# A nanobody against a Rhizoctonia solani DRBM domain-containing protein

The starting design was a nanobody (VHH) modelled against a DRBM domain-containing protein from Rhizoctonia solani, of which the sequence here may be a single domain. All structures and binding effects described were computed, not measured.

Target sequence: MTDSEFNRRPGGYRFPAFTSPAHTWSSVVQEWADRKRIHIDFRIYESGPPHALTFTAIPSINGVLHPEYQGVGSNVRVAKNQASERIGHSGHC

Starting binder: QVQLQESGGGLVQAGGSLRLSCAASGNIDVRNSMGWYRQAPGKEREFVAAILPGGSIDYADSVKGRFTISRDNAKNTVYLQMNSLKPEDTAVYYCASLYYGYWGQGTQVTVSS

Predicted structure:
Amino acid sequence: MTDSEFNRRPGGYRFPAFTSPAHTWSSVVQEWADRKRIHIDFRIYESGPPHALTFTAIPSINGVLHPEYQGVGSNVRVAKNQASERIGHSGHC
Amino acid sequence: QVQLQESGGGLVQAGGSLRLSCAASGNIDVRNSMGWYRQAPGKEREFVAAILPGGSIDYADSVKGRFTISRDNAKNTVYLQMNSLKPEDTAVYYCASLYYGYWGQGTQVTVSS
């Protein structure tokens, strides 16, 4: 678990209900971050053969890398969405 | 709006050459992993070529030595040079951003005997 200002937050943010295709963990976590003036970026790693690449997205929250919230997927969008879900379930938003 | 636009397809005789282009727009950066795939009627889409961020390139065995993938970063464009074309190369060719998981609409290549 990364020792960080984010991991010390008490949490309590209520995410909106996912009522449309536009509601993804990526979108709702980015909206939370915008409202709280928190910067989220992702460090992207790719591996595997060119015809079957795997992408890992490790979030950086206000400049602190958080491997415990990493996401994995067949492209960066899927990997970022999984990472965002882990951030959203962290209890620190 | 994210978009990949293929061009350069057409009808060509066996033994001929074509060069396909794939112009990327929006936030797609061709310096990331990019690829070409193709789909012939009644067949599954198959891998043709990929170019990775470090410049590593891979080809399907069926096109190795005949096809060359390249990119022009300044134009944000990926190319597929196809030489020594065979009738079995007839397919719709798709450009893909492997990084983002986006696909172009495809361009038809028809190789006649």
């Amino acid at each position: 678990m990364t020792d960080s200002e984010f991991n010390r937050r008490p949490g309590g943010y209520r995410f909106p209900a996912f009522t449309s295709p536009a509601h993804t963990w990526s979108s709702v976590v980015q909206e939370w971050a915008d409202r709280k003036r928190i910067h989220i970026d992702f460090r992207i790693y790719e591996s595997g053969p060119p015809h079957a690449l795997t992408f890992t997205a490790i979030p950086s929250i206000n400049g602190v890398l958080h491997p415990e919230y990493q996401g994995v997927g067949s492209n960066v969008r899927v990997a970022k969405n999984q990472a965002s879900e882990r951030i959203g379930h962290s209890g620190h938003c | 709006q994210v978009q990949l636009q293929e061009s350069g397809g057409g009808l060509v005789q066996a033994g001929g050459s074509l060069r396909l282009s794939c112009a990327a727009s929006g936030n797609i950066d061709v310096r990331n992993s990019m690829g070409w795939y193709r789909q012939a009627p009644g067949k599954e889409r198959e891998f043709v070529a990929a170019i990775l961020p470090g410049g590593s390139i891979d080809y399907a065995d069926s096109v190795k030595g005949r096809f060359t993938i390249s990119r022009d970063n300044a134009k944000n464009t990926v190319y597929l040079q196809m030489n020594s074309l065979k009738p079995e190369d007839t397919a719709v060719y798709y450009c893909a951003s492997l990084y983002y998981g986006y696909w172009g609409q495809g361009t038809q290549v028809t190789v006649s005997s």

Residues are numbered sequentially along each chain, without an antibody scheme.

The binder's framework residue Phe47 lay against target His51. From CDR2, Ala50, Leu52 and Asp58 gathered around target Pro50, while Leu52 and CDR3's Leu98 met target Leu53. In CDR1, Ser33 hydrogen-bonded to target Glu46. In CDR3, Tyr99 rested against target Ile44, Phe55 and Val76, and Tyr100 and Tyr102 engaged target Arg77. Each step mutated the best binder so far, called the incumbent.

## 1. Position 32

Relative to the starting design, tyrosine in place of Asn32 did not appreciably alter the predicted association. Neither side chain made a lasting contact with the target from this CDR1 position, so the ring apparently added nothing. The mutation was not kept.

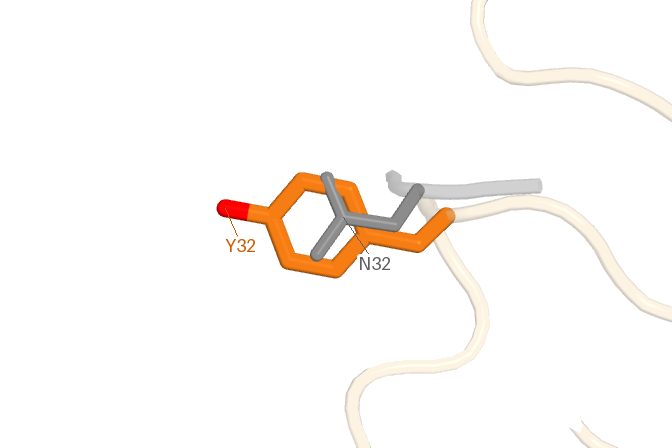
Tyrosine (orange) in place of Asn32 (gray), with no target residue (blue in close-ups) near enough to draw. Dashes in these pictures mark polar contacts in a single prediction; the text follows the consensus of the predictions, so the two can differ.

## 2. Positions 33 and 100

With arginine in place of Ser33 and leucine in place of Tyr100, the modelled complex seemed far more loosely bound. Ser33 had hydrogen-bonded to target Glu46, and Tyr100 had made a backbone hydrogen bond to target Arg77. The variant could not be placed reliably and was dropped. Arginine complements glutamate in charge but may have been too long for serine's space, although neither mutation was tested alone.

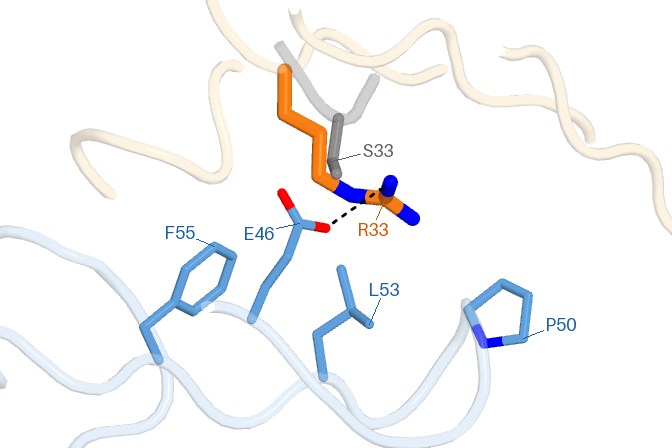
Arginine in place of Ser33, with target Glu46, Pro50, Leu53 and Phe55.

## 3. Position 57

The variant with threonine in place of Ile57 was predicted to bind about as well as the incumbent. This CDR2 position held no persistent target contact, whether hydrophobic or polar, and the starting design remained.

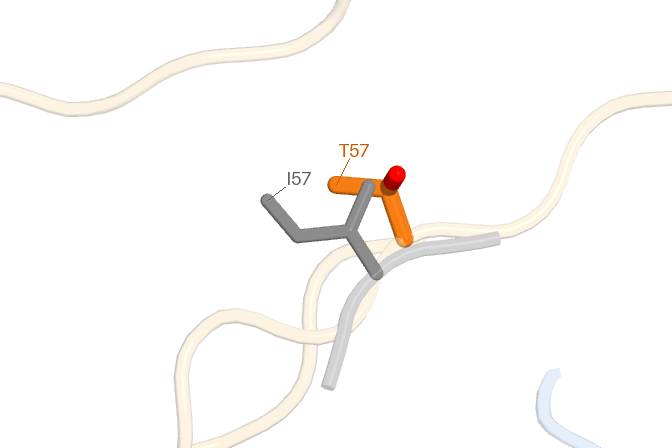
Threonine in place of Ile57, with no target residue close enough to show.

## 4. Positions 33, 99 and 102

Glutamine in place of Ser33, glycine in place of Tyr99 and arginine in place of Tyr102 greatly weakened the predicted association. The original residues had supplied the hydrogen bond to target Glu46, the cover over target Ile44, Phe55 and Val76, and the packing against target Arg77. No dependable pose emerged, and the variant was discarded. Losing two aromatic rings plausibly cost buried surface, but the blame could not be divided.

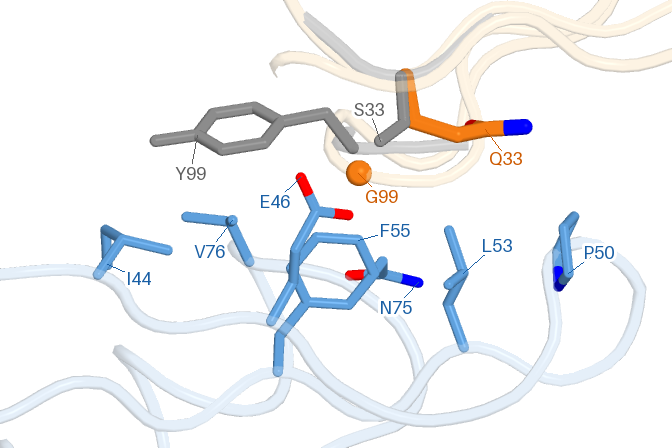
Glycine in place of Tyr99 and glutamine in place of Ser33, laid onto the earlier pose near target Ile44, Glu46, Phe55 and Val76.

## 5. Positions 52 and 100

With serine in place of Leu52 and tryptophan in place of Tyr100, the modelled complex seemed more tightly bound. Serine gave up leucine's contacts with target Pro50 and Leu53. Tryptophan kept the backbone hydrogen bond to target Arg77 and added packing against that residue and target Val76. Its broad ring may have outweighed the loss in CDR2, though the two effects were not separated. Both mutations were carried forward.

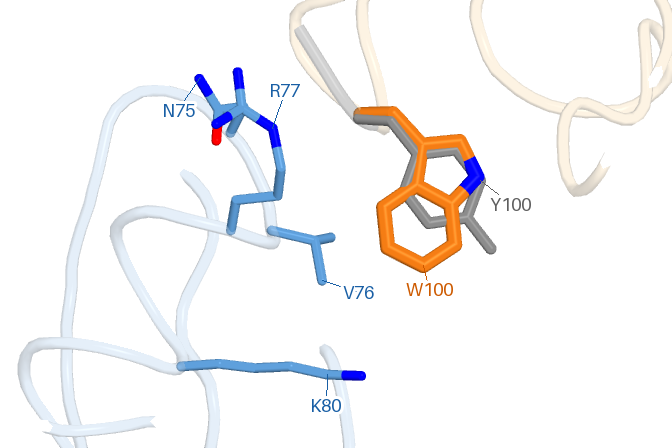
Tryptophan in place of Tyr100, with target Asn75, Val76, Arg77 and Lys80.

## 6. Position 58

The variant with glycine in place of Asp58 was predicted to bind tighter than the incumbent, and replaced it. Aspartate had pressed against target Pro50, whereas glycine only grazed it. Since contact was lost, the benefit may have come from removing a charged group, which prefers water, from beside a nonpolar ring.

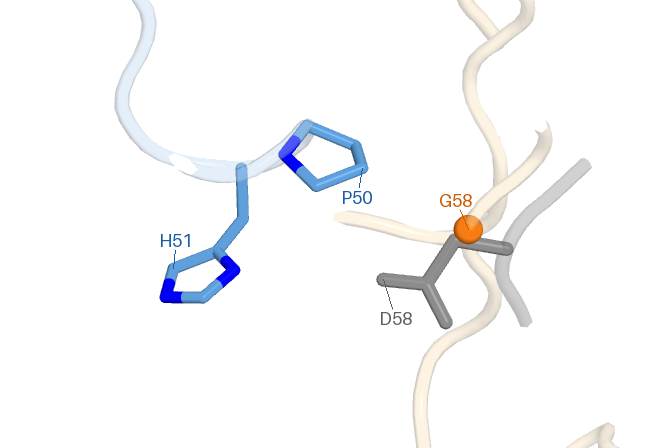
Glycine in place of Asp58, with target Pro50 and His51.

## 7. Position 99

Relative to the incumbent, methionine in place of Tyr99 sharply weakened the computed association. Tyrosine had covered target Ile44, Phe55 and Val76 while its backbone hydrogen-bonded to that of Val76. With methionine, no convincing arrangement was found. A flexible hydrophobic chain apparently could not substitute for the flat ring, and tyrosine stayed.

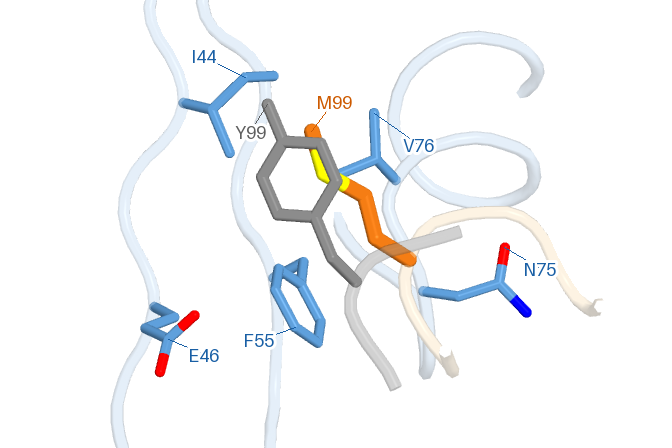
Methionine in place of Tyr99, laid onto the earlier pose near target Ile44, Phe55 and Val76.

## 8. Position 53

With lysine in place of the binder's Pro53, the modelled complex seemed about as tightly bound as before. Both residues merely brushed target Glu46, and the new positive charge formed no evident salt bridge. The mutation was not retained.

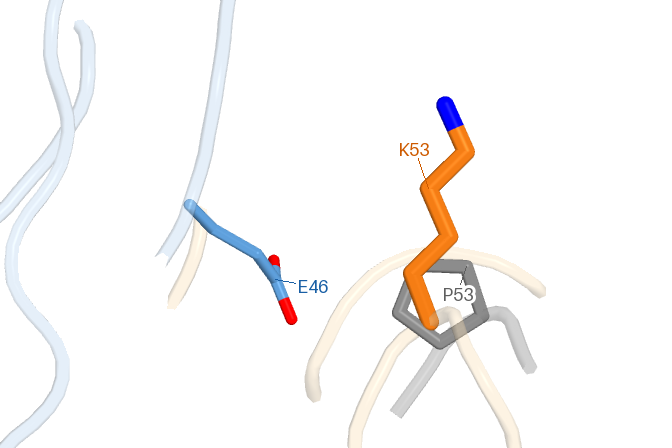
Lysine in place of Pro53, with target Glu46.

## 9. Positions 58 and 101

The variant with alanine in place of both Gly58 and Gly101 was predicted to bind much more weakly and was rejected. Gly58 had skimmed target Pro50, and Gly101 had made a backbone hydrogen bond to target Arg77. The variant's placement was uncertain. An added methyl group might have crowded either site or disfavored a backbone shape open to glycine.

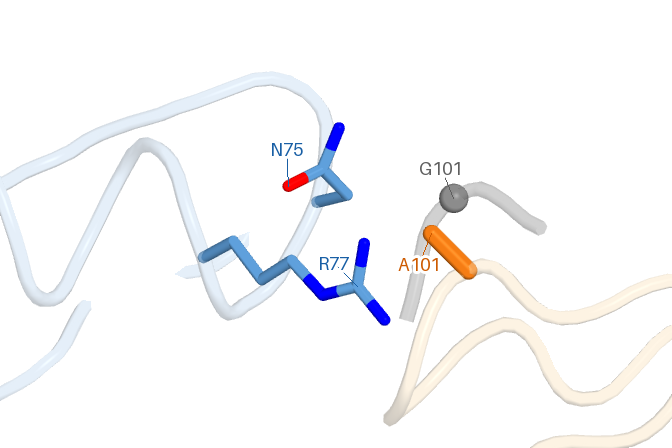
Alanine in place of Gly101, with target Asn75 and Arg77.

## 10. Positions 98, 99 and 102

Isoleucine in place of Leu98, lysine in place of Tyr99 and glycine in place of Tyr102 greatly weakened the predicted association. Leu98 had met target Leu53, Tyr99 the hydrophobic patch around target Phe55, and Tyr102 target Arg77. The variant had no reliable pose and was set aside. A charge facing that patch was one plausible cause, but much of CDR3's packing surface had changed at once.

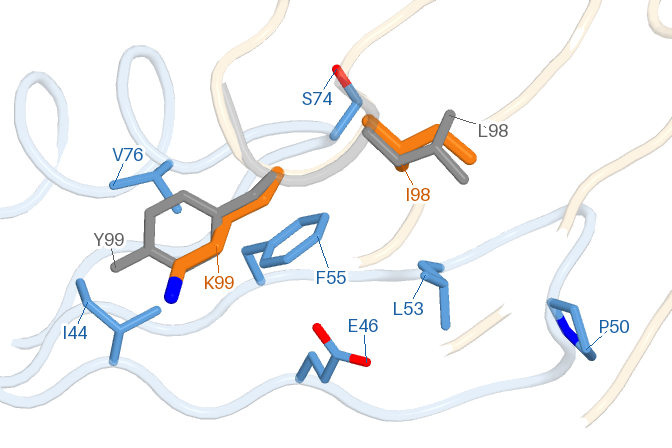
Lysine in place of Tyr99 and isoleucine in place of Leu98, with target Ile44, Leu53, Phe55 and Val76.

## 11. Positions 53 and 100

With lysine in place of Pro53 and leucine in place of Trp100, the modelled complex seemed about as tightly bound, and the incumbent stood. Lysine again only brushed target Glu46. Leucine lost tryptophan's packing against target Val76 but preserved the backbone hydrogen bond to target Arg77. The large ring therefore appeared dispensable, which cast suspicion on Arg33 in step 2.

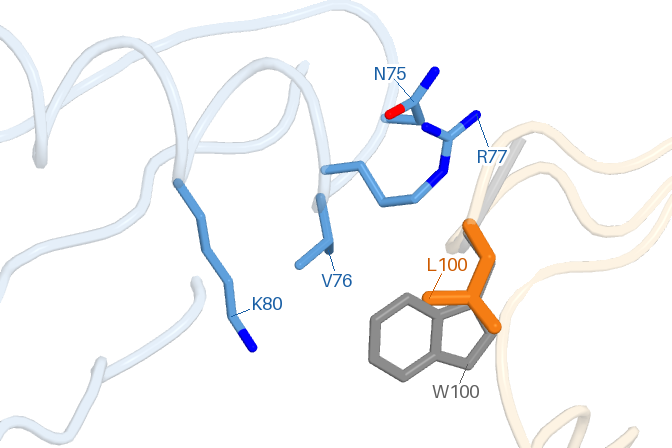
Leucine in place of Trp100, with target Asn75, Val76, Arg77 and Lys80.

## 12. Positions 32, 52 and 100

The variant with tyrosine in place of Asn32, leucine in place of Ser52 and leucine in place of Trp100 was predicted to bind tighter, and became the incumbent. Position 32 still had no steady partner. Ser52 had lightly touched target Glu46, whereas the restored leucine lay against target Leu53. Leu100 gave up target Val76 but kept the backbone bond to target Arg77. Given steps 1 and 11, the recovered leucine pairing was the likeliest explanation, though no variant isolated it.

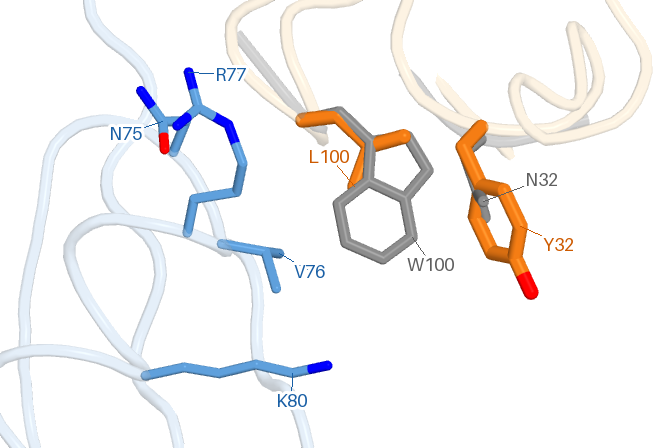
Leucine in place of Trp100 and tyrosine in place of Asn32, with target Asn75, Val76, Arg77 and Lys80.

## 13. Positions 33 and 98

Relative to the incumbent, arginine in place of Ser33 and tryptophan in place of Leu98 severely weakened the computed association. The old residues had bonded to target Glu46 and leaned on target Leu53, respectively. The variant yielded no trustworthy pose, perhaps because one or both larger side chains would not fit. Neither was kept.

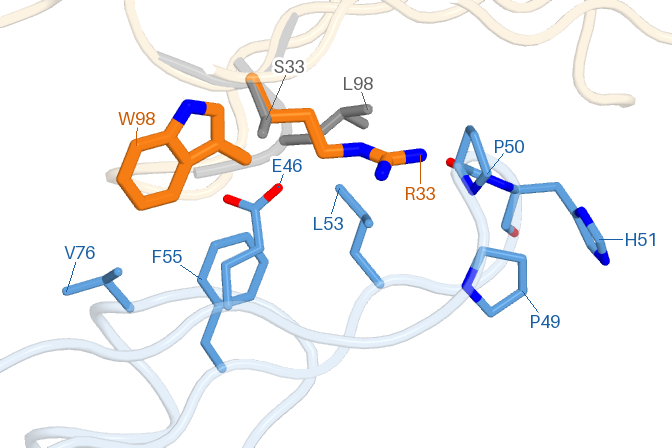
Tryptophan in place of Leu98 and arginine in place of Ser33, laid onto the earlier pose near target Glu46, Leu53 and Phe55.

## 14. Positions 33 and 101

With threonine in place of Ser33 and serine in place of Gly101, the modelled complex seemed far more loosely bound. The incumbent's hydrogen bonds to target Glu46 and Arg77 could not be assessed in the variant, whose pose was unresolved. Threonine retains a hydroxyl, so the result suggested that at least one site tolerated little extra bulk. Both mutations were dropped.

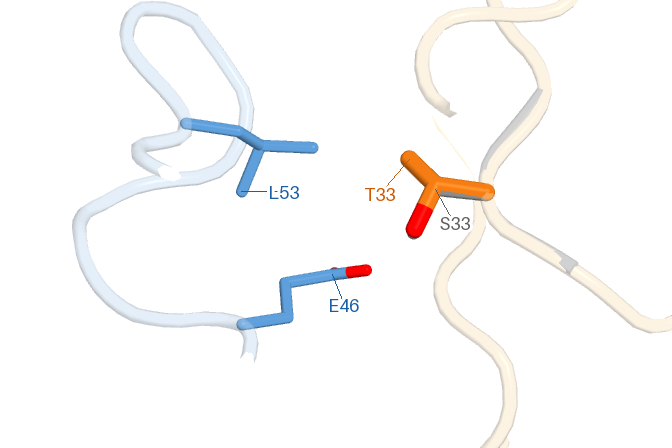
Threonine in place of Ser33, laid onto the earlier pose near target Glu46 and Leu53.

## 15. Position 99

The variant with leucine in place of Tyr99 was predicted to bind far more weakly and was discarded. Tyrosine's seat on target Ile44, Phe55 and Val76 gave way to no well-defined arrangement. As with methionine, hydrophobicity alone seemed insufficient without tyrosine's shape and reach.

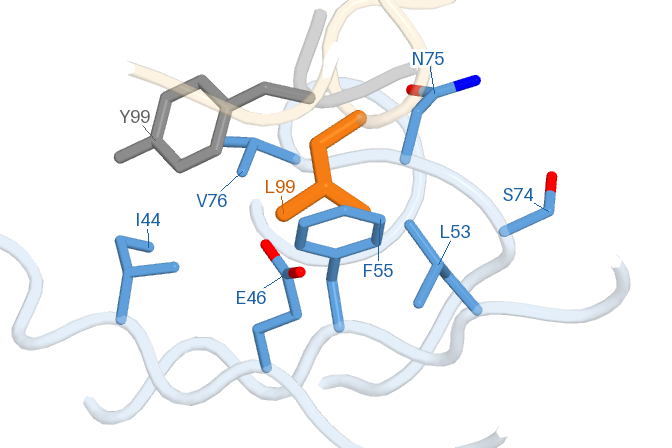
Leucine in place of Tyr99, laid onto the earlier pose near target Ile44, Phe55 and Val76.

## 16. Positions 58, 99 and 102

Leucine in place of Gly58, glutamate in place of Tyr99 and arginine in place of Tyr102 greatly weakened the predicted association. The variant could not be positioned with confidence and was not kept. In the old pose, it would have put bulk beside target Pro50, a charge on the hydrophobic patch and a like charge beside target Arg77. Any of these could have contributed.

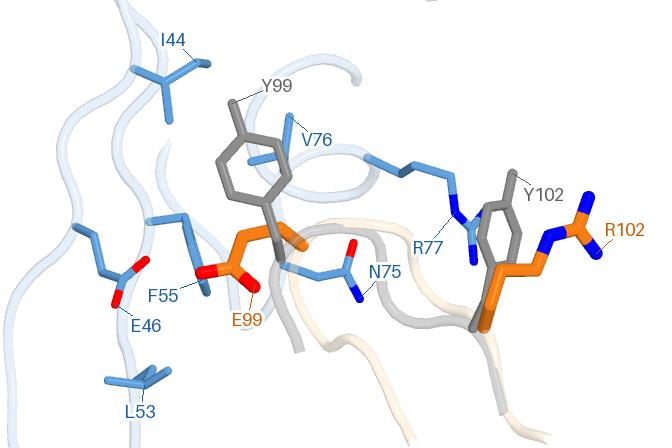
Glutamate in place of Tyr99 and arginine in place of Tyr102, laid onto the earlier pose near target Ile44, Phe55, Val76 and Arg77.

## The final design and the target's preferences

The best design came from step 12 and was predicted to bind far better than the start. It carried tyrosine in place of Asn32, glycine in place of Asp58 and leucine in place of Tyr100, with Leu52 restored.

Final binder: QVQLQESGGGLVQAGGSLRLSCAASGNIDVRYSMGWYRQAPGKEREFVAAILPGGSIGYADSVKGRFTISRDNAKNTVYLQMNSLKPEDTAVYYCASLYLGYWGQGTQVTVSS

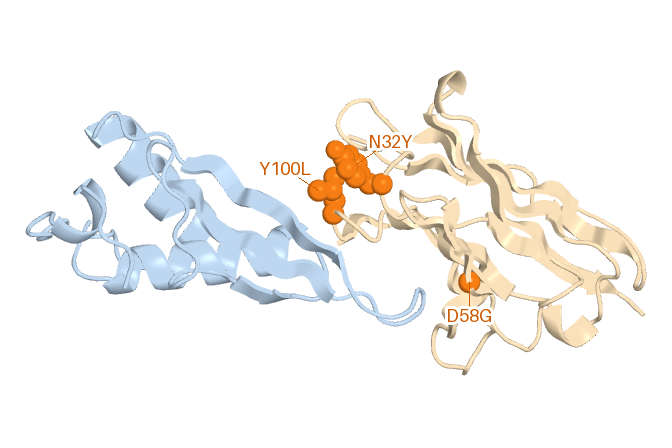
The final complex, with the target pale blue, the binder pale orange and side chains that differ from the start as orange spheres.

In this confidently modelled interface, the predictions most clearly favored binder Tyr99 over target Ile44, Phe55 and Val76. Methionine and leucine each fared far worse there, and other aromatics went untested. Along the target's Pro50, His51 and Leu53, the favored design presented nonpolar Phe47, Ala50, Leu52 and Leu98, with glycine preferred to aspartate at binder position 58.

It also kept the small hydroxyl side chain of Ser33 at target Glu46, and held target Arg77 through Tyr102 and backbone hydrogen bonds from Leu100 and Gly101. Binder position 100 accepted tyrosine, tryptophan or leucine, and single mutations at 32, 53 and 57 mattered little. The predictions argued against replacing Tyr99 and, on the weaker evidence of combined mutations, against enlarging Ser33 or Gly101 or replacing Leu98 or Tyr102.